# A nanobody against bacterial Hfq

## The starting design and its footprint

The target is Hfq, a bacterial RNA-binding protein: MQDPFLNTLRREKVPVTVFLVNGIKLQGVITSFDNYCLLLKNSVTQLVFKHAISTVMPSRNIHTGDEHHRDERPAPRSESSAPKDKE

The starting nanobody is: QVQLVESGGGLVQAGGSLRLSCAASGRTVSSFDTGWFRQAPGKERESVAAIEAIGGITHYADSVKGRFTISRDNSKNTVYLQMNSLKPEDTAVYYCAAVDPYYTYGGILPNYWGQGTQVTVSS

Predicted complex (target, then binder):
Amino acid sequence: MQDPFLNTLRREKVPVTVFLVNGIKLQGVITSFDNYCLLLKNSVTQLVFKHAISTVMPSRNIHTGDEHHRDERPAPRSESSAPKDKE
Amino acid sequence: QVQLVESGGGLVQAGGSLRLSCAASGRTVSSFDTGWFRQAPGKERESVAAIEAIGGITHYADSVKGRFTISRDNSKNTVYLQMNSLKPEDTAVYYCAAVDPYYTYGGILPNYWGQGTQVTVSS
Repeated sequence: MQDPFLNTLRREKVPVTVFLVNGIKLQGVITSFDNYCLLLKNSVTQLVFKHAISTVMPSRNIHTGDEHHRDERPAPRSESSAPKDKE
Repeated sequence: QVQLVESGGGLVQAGGSLRLSCAASGRTVSSFDTGWFRQAPGKERESVAAIEAIGGITHYADSVKGRFTISRDNSKNTVYLQMNSLKPEDTAVYYCAAVDPYYTYGGILPNYWGQGTQVTVSS
């Protein structure tokens, strides 16, 4: 099952900031993701493993129908534990 | 400076096997999260398999589970993708990629990609 939040960001090409657990910030558009990683496109394609991600923050509000579920926090990275809680 | 070189691609009949190699230079391959990705014409690049630096934890796309195996040989500084029971839909350019799992260097993100190796599976 795919994370609806990430899928909306990918489909609508919403610029995002990806905050890593080590304090680094990456910016770009998500072009692909799965349960383990995502590809973030800017001038290059960057591989980011989900275990290294703290938060994915959209540059603008998005309407997925699920916006109220996230309580203004992005959905957990569809890590097996954050429970594939969506989709 | 880290470089990744893929090899082992080629033409194979459906049901056949290939082993892809991703040879790393510059740093030990066990210090990276490493993945295999593929891209068919007109499609976005997608994850196939990954092996984490810490613990050697492996992950697979649903479409390849049970058929593909990722492994790492530190003595050869190489990550492998064993591809069994190949299907025509596995046809793509396969890329290996590596990233430092903790990004400890002052805001610089070392993210390394190989040049790709073609895999063509005929029916």

All structures and outcomes here are computed predictions, and none comes from an experiment. Residues are numbered sequentially along each chain, without an antibody numbering scheme.

The binder's framework lies against the target's strands. Its Phe37 packs on target Cys37, Leu39 and Leu47, while its Arg45, Ser47 and Trp113 hydrogen-bond to target Ser32, Asp34 and Thr45, respectively. CDR1 and CDR2 meet target Tyr36, Phe49 and His51, and CDR3 runs along target Gln46 to Phe49 and reaches Asn22. Each variant carries swaps in the binder and is compared with the parent, the best design so far.

## Along the target's Leu47 strand

The first variant is E52M+N111T. Binder Glu52, in CDR2, grazes target His51, while binder Asn111, in CDR3, packs on target Gln46 and Leu47 and hydrogen-bonds to the Leu47 backbone. The pair is predicted to be harmless, with no real gain, and the parent stays. Met52 packs on target Phe49, and Thr111 keeps both Leu47 interactions but leaves Gln46, so gains and losses may cancel.

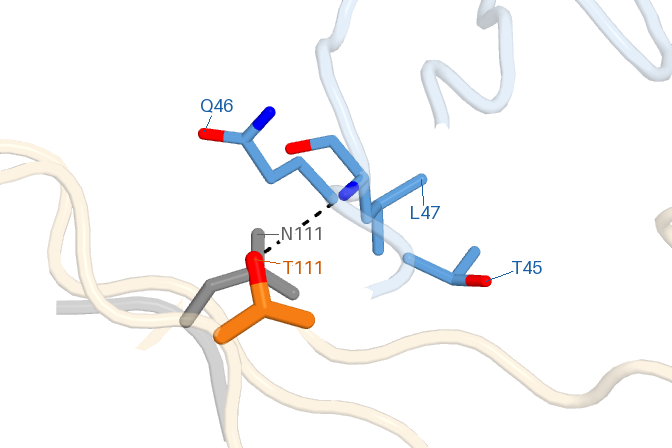
N111T beside target Thr45, Gln46 and Leu47, with the old side chain gray, the new one orange and target residues blue. In every panel, a dashed line is a polar contact in that particular model; the discussion ignores those that don't recur across predictions.

V99M+N111S changes Asn111 again, along with CDR3's Val99, which packs on target Leu47 and Phe49. The variant is level with the parent by the score and is not kept. Met99 additionally reaches target Val48, Ser111 preserves the asparagine's contacts, and binder Ser47 gains a hydrogen bond to target Tyr36. Extra contacts need not improve a prediction.

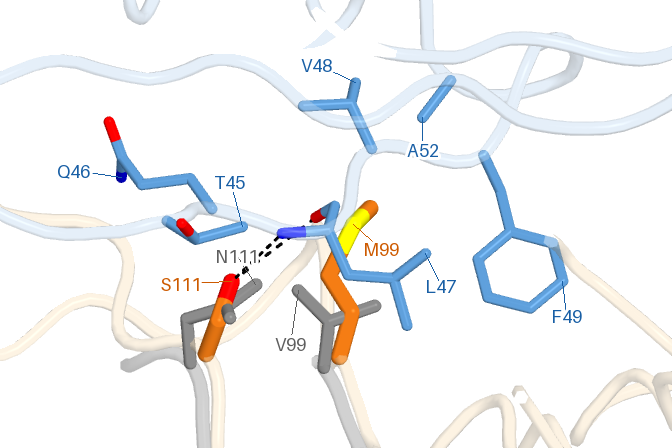
V99M+N111S with target Thr45 to Phe49 and Ala52.

V29I+N111T pairs the threonine swap at the Leu47 strand with a change to CDR1's Val29, which has no stable target contact. This variant outperforms in silico and becomes the parent. Ile29 also makes no lasting contact, Thr111 retains all of the asparagine's interactions, and the backbone of binder Val48 gains a hydrogen bond to target Tyr36. A subtle reseating may be responsible, but neither swap can be credited alone.

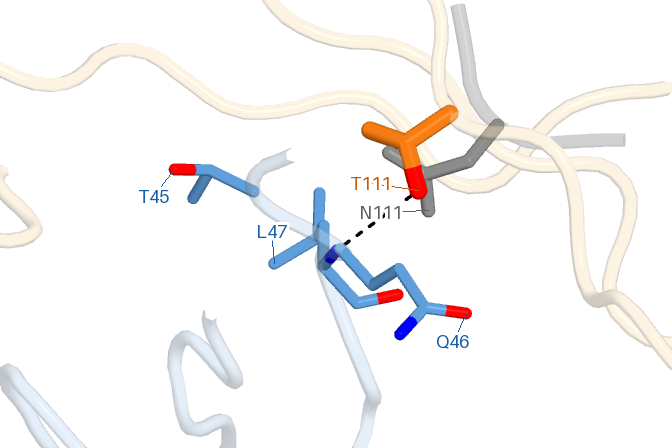
N111T next to target Thr45, Gln46 and Leu47.

## The Phe49 and His51 patch and the adjoining strand

D33W replaces the CDR1 aspartate that packs on target Phe49 and hydrogen-bonds to target His51. The predicted effect is strongly negative. The variant has no reliable pose, so new contacts cannot be read. Tryptophan probably crowds a site suited to a short side chain, and it removes the carboxylate that partners the histidine.

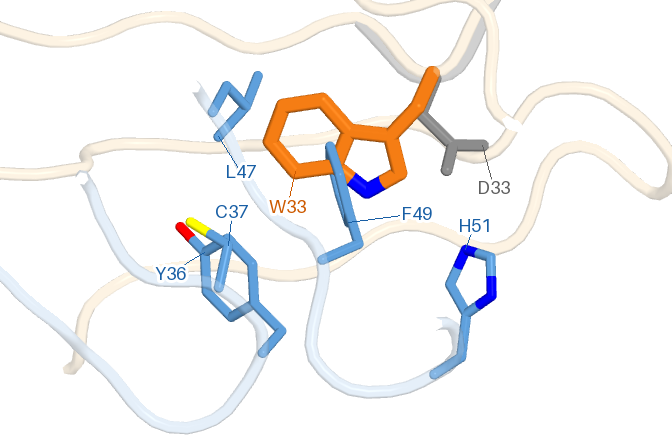
D33W, laid onto the parent's pose, with target Tyr36, Cys37, Leu47, Phe49 and His51.

D33N+V99P alters two binder residues that touch target Phe49, of which Asp33 also bonds to His51 and Val99 also packs on Leu47. It is predicted to bind much more weakly, and its placement is uncertain. Asparagine keeps the aspartate's size without its charge, while proline restricts the CDR3 backbone. Either could be the cause.

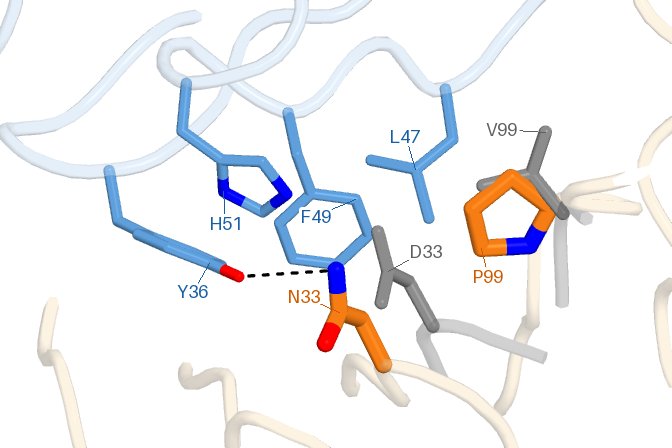
D33N+V99P near target Tyr36, Leu47, Phe49 and His51.

T111V replaces the hydroxyl of binder Thr111 with a methyl, at a position that packs on target Gln46 and Leu47 and bonds to the Leu47 backbone. The variant is inferior by the score. Val111 still packs on target Leu47 but loses the hydrogen bond and the Gln46 contact. Since the two side chains have nearly the same shape, the polar group appears to matter.

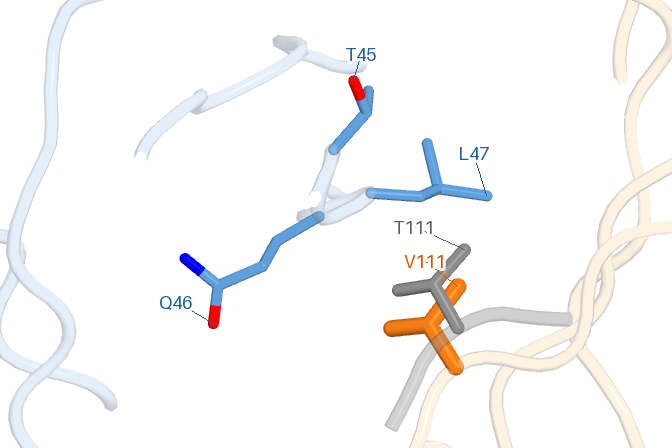
T111V against target Thr45, Gln46 and Leu47.

In T34N+A50K, CDR1's Thr34 only brushes target Phe49, whereas CDR2's Ala50 packs on target Tyr36 and Phe49. The pair is predicted to be very harmful, and no dependable pose emerges. A long, charged lysine may fit poorly where a methyl meets two aromatic rings, though Asn34 could also disturb CDR1.

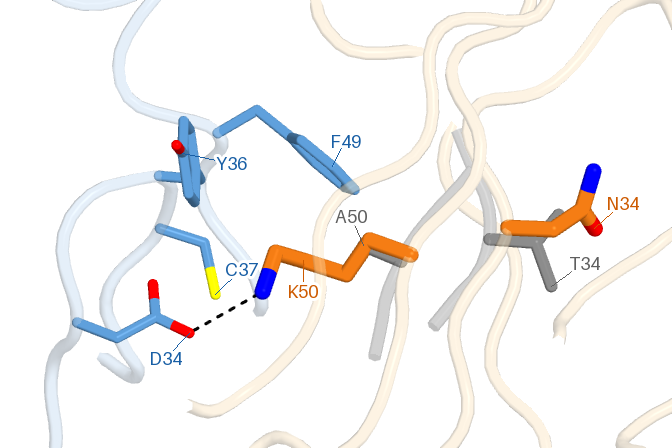
T34N+A50K with target Asp34, Tyr36, Cys37 and Phe49.

D33W+T111Y puts large aromatics in place of binder Asp33, which bonds to target His51, and Thr111, which bonds to the target's Leu47 backbone. It underperforms badly in silico and cannot be placed with confidence. D33W alone already causes a large drop, so this says little about the tyrosine.

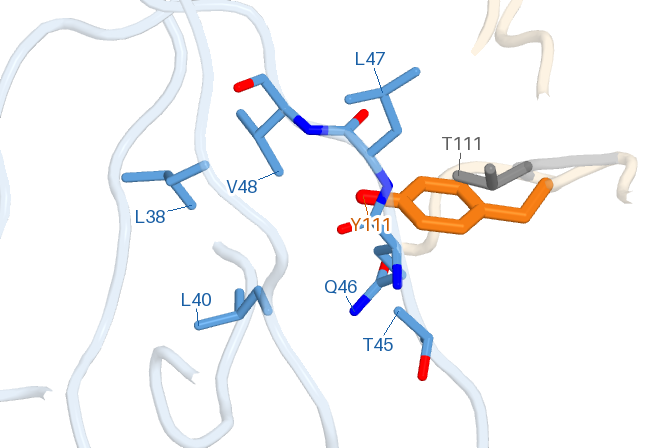
T111Y, laid onto the parent's pose, with target Leu38, Leu40 and Thr45 to Val48.

T111M changes only the binder threonine lying against target Gln46 and Leu47. Weaker binding is predicted, and the pose is unresolved. Like valine, methionine lacks a good side-chain hydrogen-bonding group, which supports the inference that this position needs one.

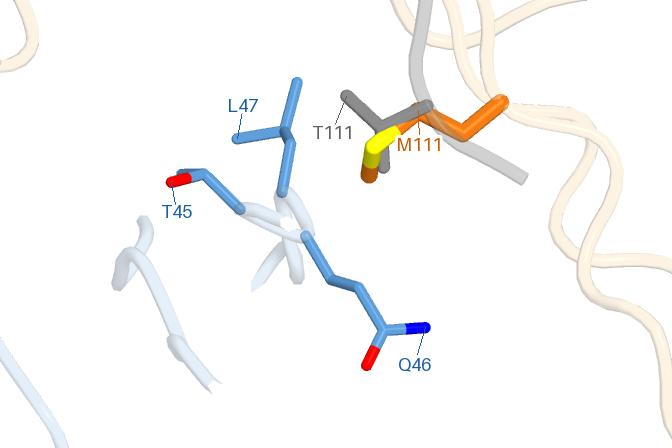
T111M alongside target Thr45, Gln46 and Leu47.

D33Y+T34I changes neighbors in CDR1: Asp33, which contacts target Phe49 and His51, and Thr34, at the edge of Phe49. The predicted effect is negative, again without a trustworthy pose. Losing the short acidic side chain is a plausible cause, although the isoleucine's share is unknown.

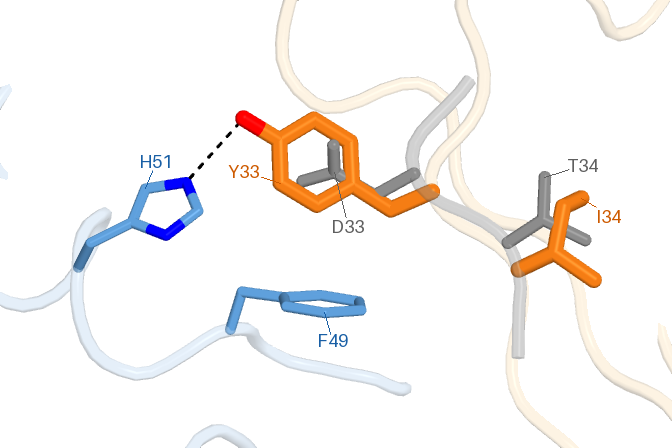
D33Y+T34I beside target Phe49 and His51.

## CDR3 near the target's Ile24 and Gln46

L109G removes the CDR3 side chain that packs on target Leu26. The swap is predicted to be helpful, and the variant becomes the parent. The Gly109 backbone now hydrogen-bonds to target Gln46, as does binder Thr111. Binder Pro101 and Thr104 lose their packing on target His51 and Ile24, respectively. Glycine probably lets the loop settle against the strand, in a trade that outweighs the lost packing.

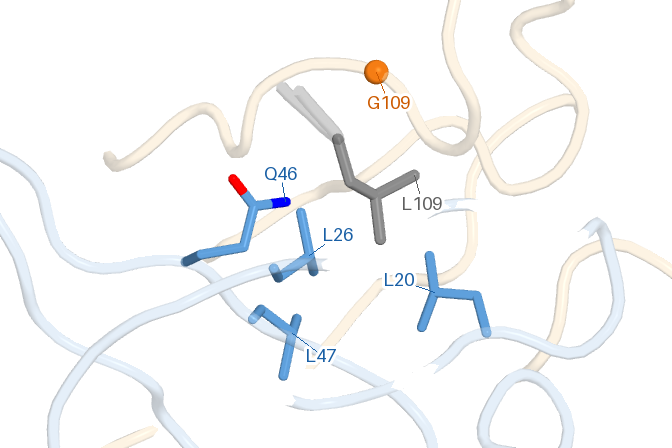
L109G among target Leu20, Leu26, Gln46 and Leu47.

V99K+P110H replaces binder Val99, which rests on target Leu47 and Phe49, and binder Pro110, which skims target Gln46. The variant is far inferior by the score. Lys99 keeps Leu47 and bonds to Gln46 but leaves Phe49. His110 has no persistent contact, and Thr111 loses its bond to Gln46. A charge on this hydrophobic patch is a likely cost, though the swaps are not separated.

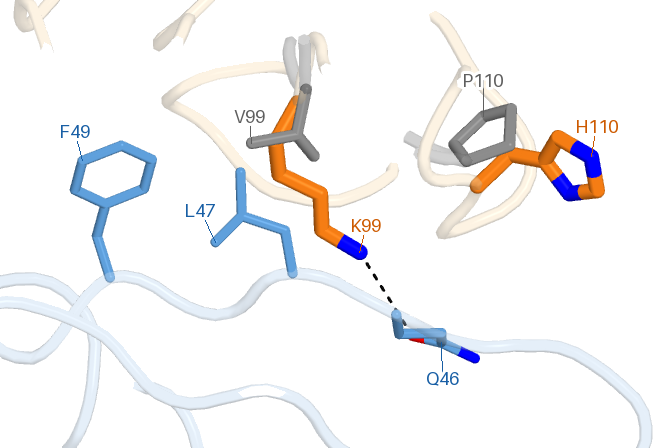
V99K+P110H with target Gln46, Leu47 and Phe49.

G107S adds a small side chain to a CDR3 glycine that lightly touches target Asn22 and Ile24. It underperforms in silico. Ser107 touches the same residues just as lightly, and binder Glu52 gains packing on target Phe49. These contacts do not explain the decline.

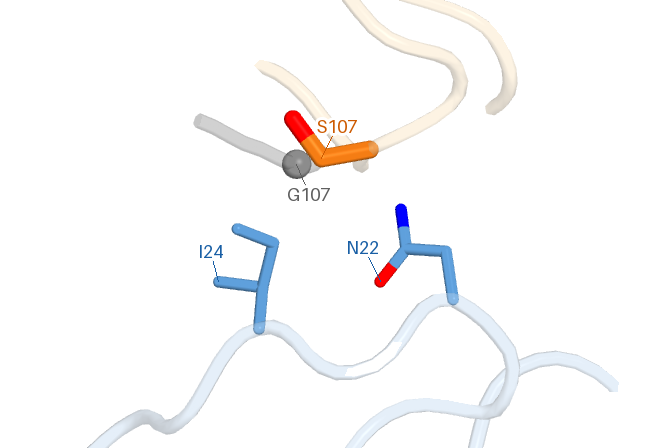
G107S near target Asn22 and Ile24.

G107S+P110T combines that swap with a change at binder Pro110, so both old residues have only marginal contacts, Gly107 with target Asn22 and Ile24 and Pro110 with target Gln46. The variant is predicted to bind much more tightly and takes over as parent. Neither new residue holds a steady contact, but binder Ile108 now packs on target Ile24, while Thr111 gives up its hydrogen bond to Gln46. Because G107S alone is unfavorable, P110T makes the difference in this background, perhaps by freeing the loop to rearrange. Whether it would help without Ser107 is untested.

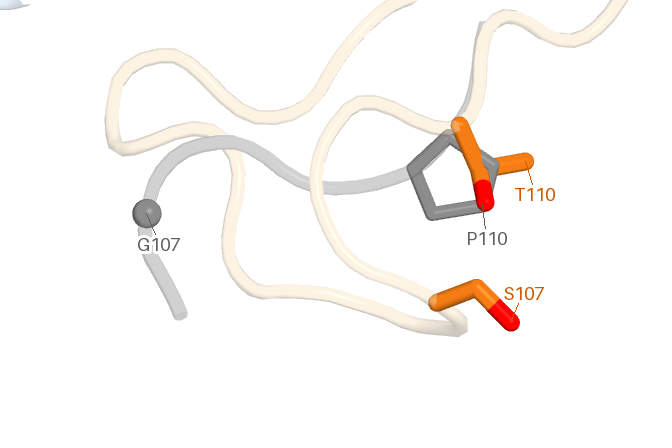
G107S+P110T, with the earlier binder laid onto the variant's pose and no target residue close enough to draw.

## Polar contacts at His51 and Gln46

D33G+G109N removes the binder side chain that meets target Phe49 and His51 and adds one at binder Gly109, whose backbone bonds to target Gln46. The predicted effect is sharply negative. Gly33 scarcely reaches Phe49, Asn109 merely brushes target Val44, and both hydrogen bonds are gone. Binder Ala49 also loses its backbone bond to target Tyr36, and binder Ile108 leaves target Ile24. Both swaps may help loosen the interface.

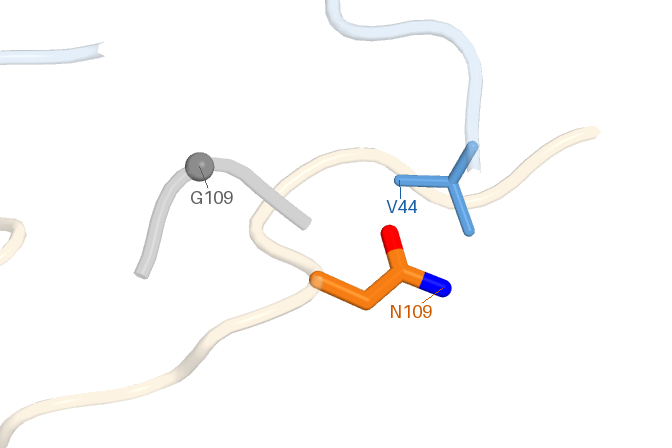
G109N, with the parent laid onto the variant's pose, near target Val44.

E52Q+T111H changes binder Glu52, which now packs on target His51, and Thr111, still packed on target Gln46 and Leu47 and bonded to the latter's backbone. Much weaker binding is predicted. Gln52 keeps its contact, but His111 retains only Gln46. Binder Tyr103, Ile108 and Gly109 lose their respective contacts with target Val48, Ile24 and Gln46. The bulkier histidine may displace CDR3, although an effect from losing Glu52's charge cannot be excluded.

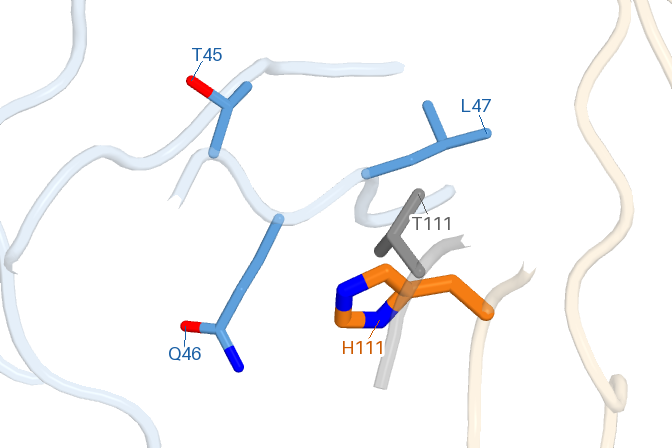
T111H by target Thr45, Gln46 and Leu47.

## What Hfq asks of a binder

The best design carries V29I+G107S+L109G+P110T+N111T. It is far superior to the start by the score, and its interface is modelled with confidence.

Its sequence is: QVQLVESGGGLVQAGGSLRLSCAASGRTISSFDTGWFRQAPGKERESVAAIEAIGGITHYADSVKGRFTISRDNSKNTVYLQMNSLKPEDTAVYYCAAVDPYYTYGSIGTTYWGQGTQVTVSS

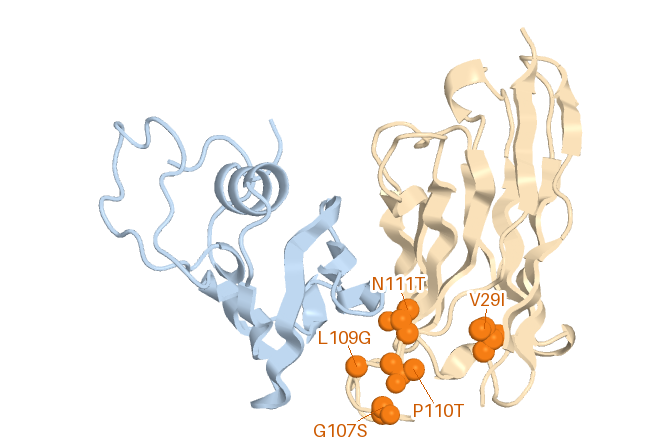
The whole final complex, with the target pale blue, the binder pale orange and side chains that differ from the start as orange spheres.

The predictions favor hydrophobic cover for target Leu39, Leu47 and Phe49, supplied by binder Phe37, Val99 and Trp113, with a small Ala50 against target Tyr36 and Phe49. The framework contact positions were never varied, so their preferences are untested. Methionine appears tolerable at binder position 99, whereas variants with lysine or proline there, or lysine at 50, fare poorly.

They also favor two compact polar anchors. Binder Asp33 pairs with target His51, and every variant replacing it underperforms, although only tryptophan is tested alone. Binder position 111 suits a small hydrogen-bonding side chain facing the target's Leu47 backbone: threonine, asparagine or serine. Nonpolar or bulky residues are best avoided there.

In CDR3, the predictions favor glycine at 109, whose backbone bonds to target Gln46, and Ser107 together with Thr110. In that loop, binder Ile108 packs on target Ile24, while binder Tyr103 packs on target Leu20, Val48 and Ala52 and bonds to the backbone of Leu47 and Phe49. Loop residues that hardly touch the target seem to shape these contacts, so their swaps are best judged in combination.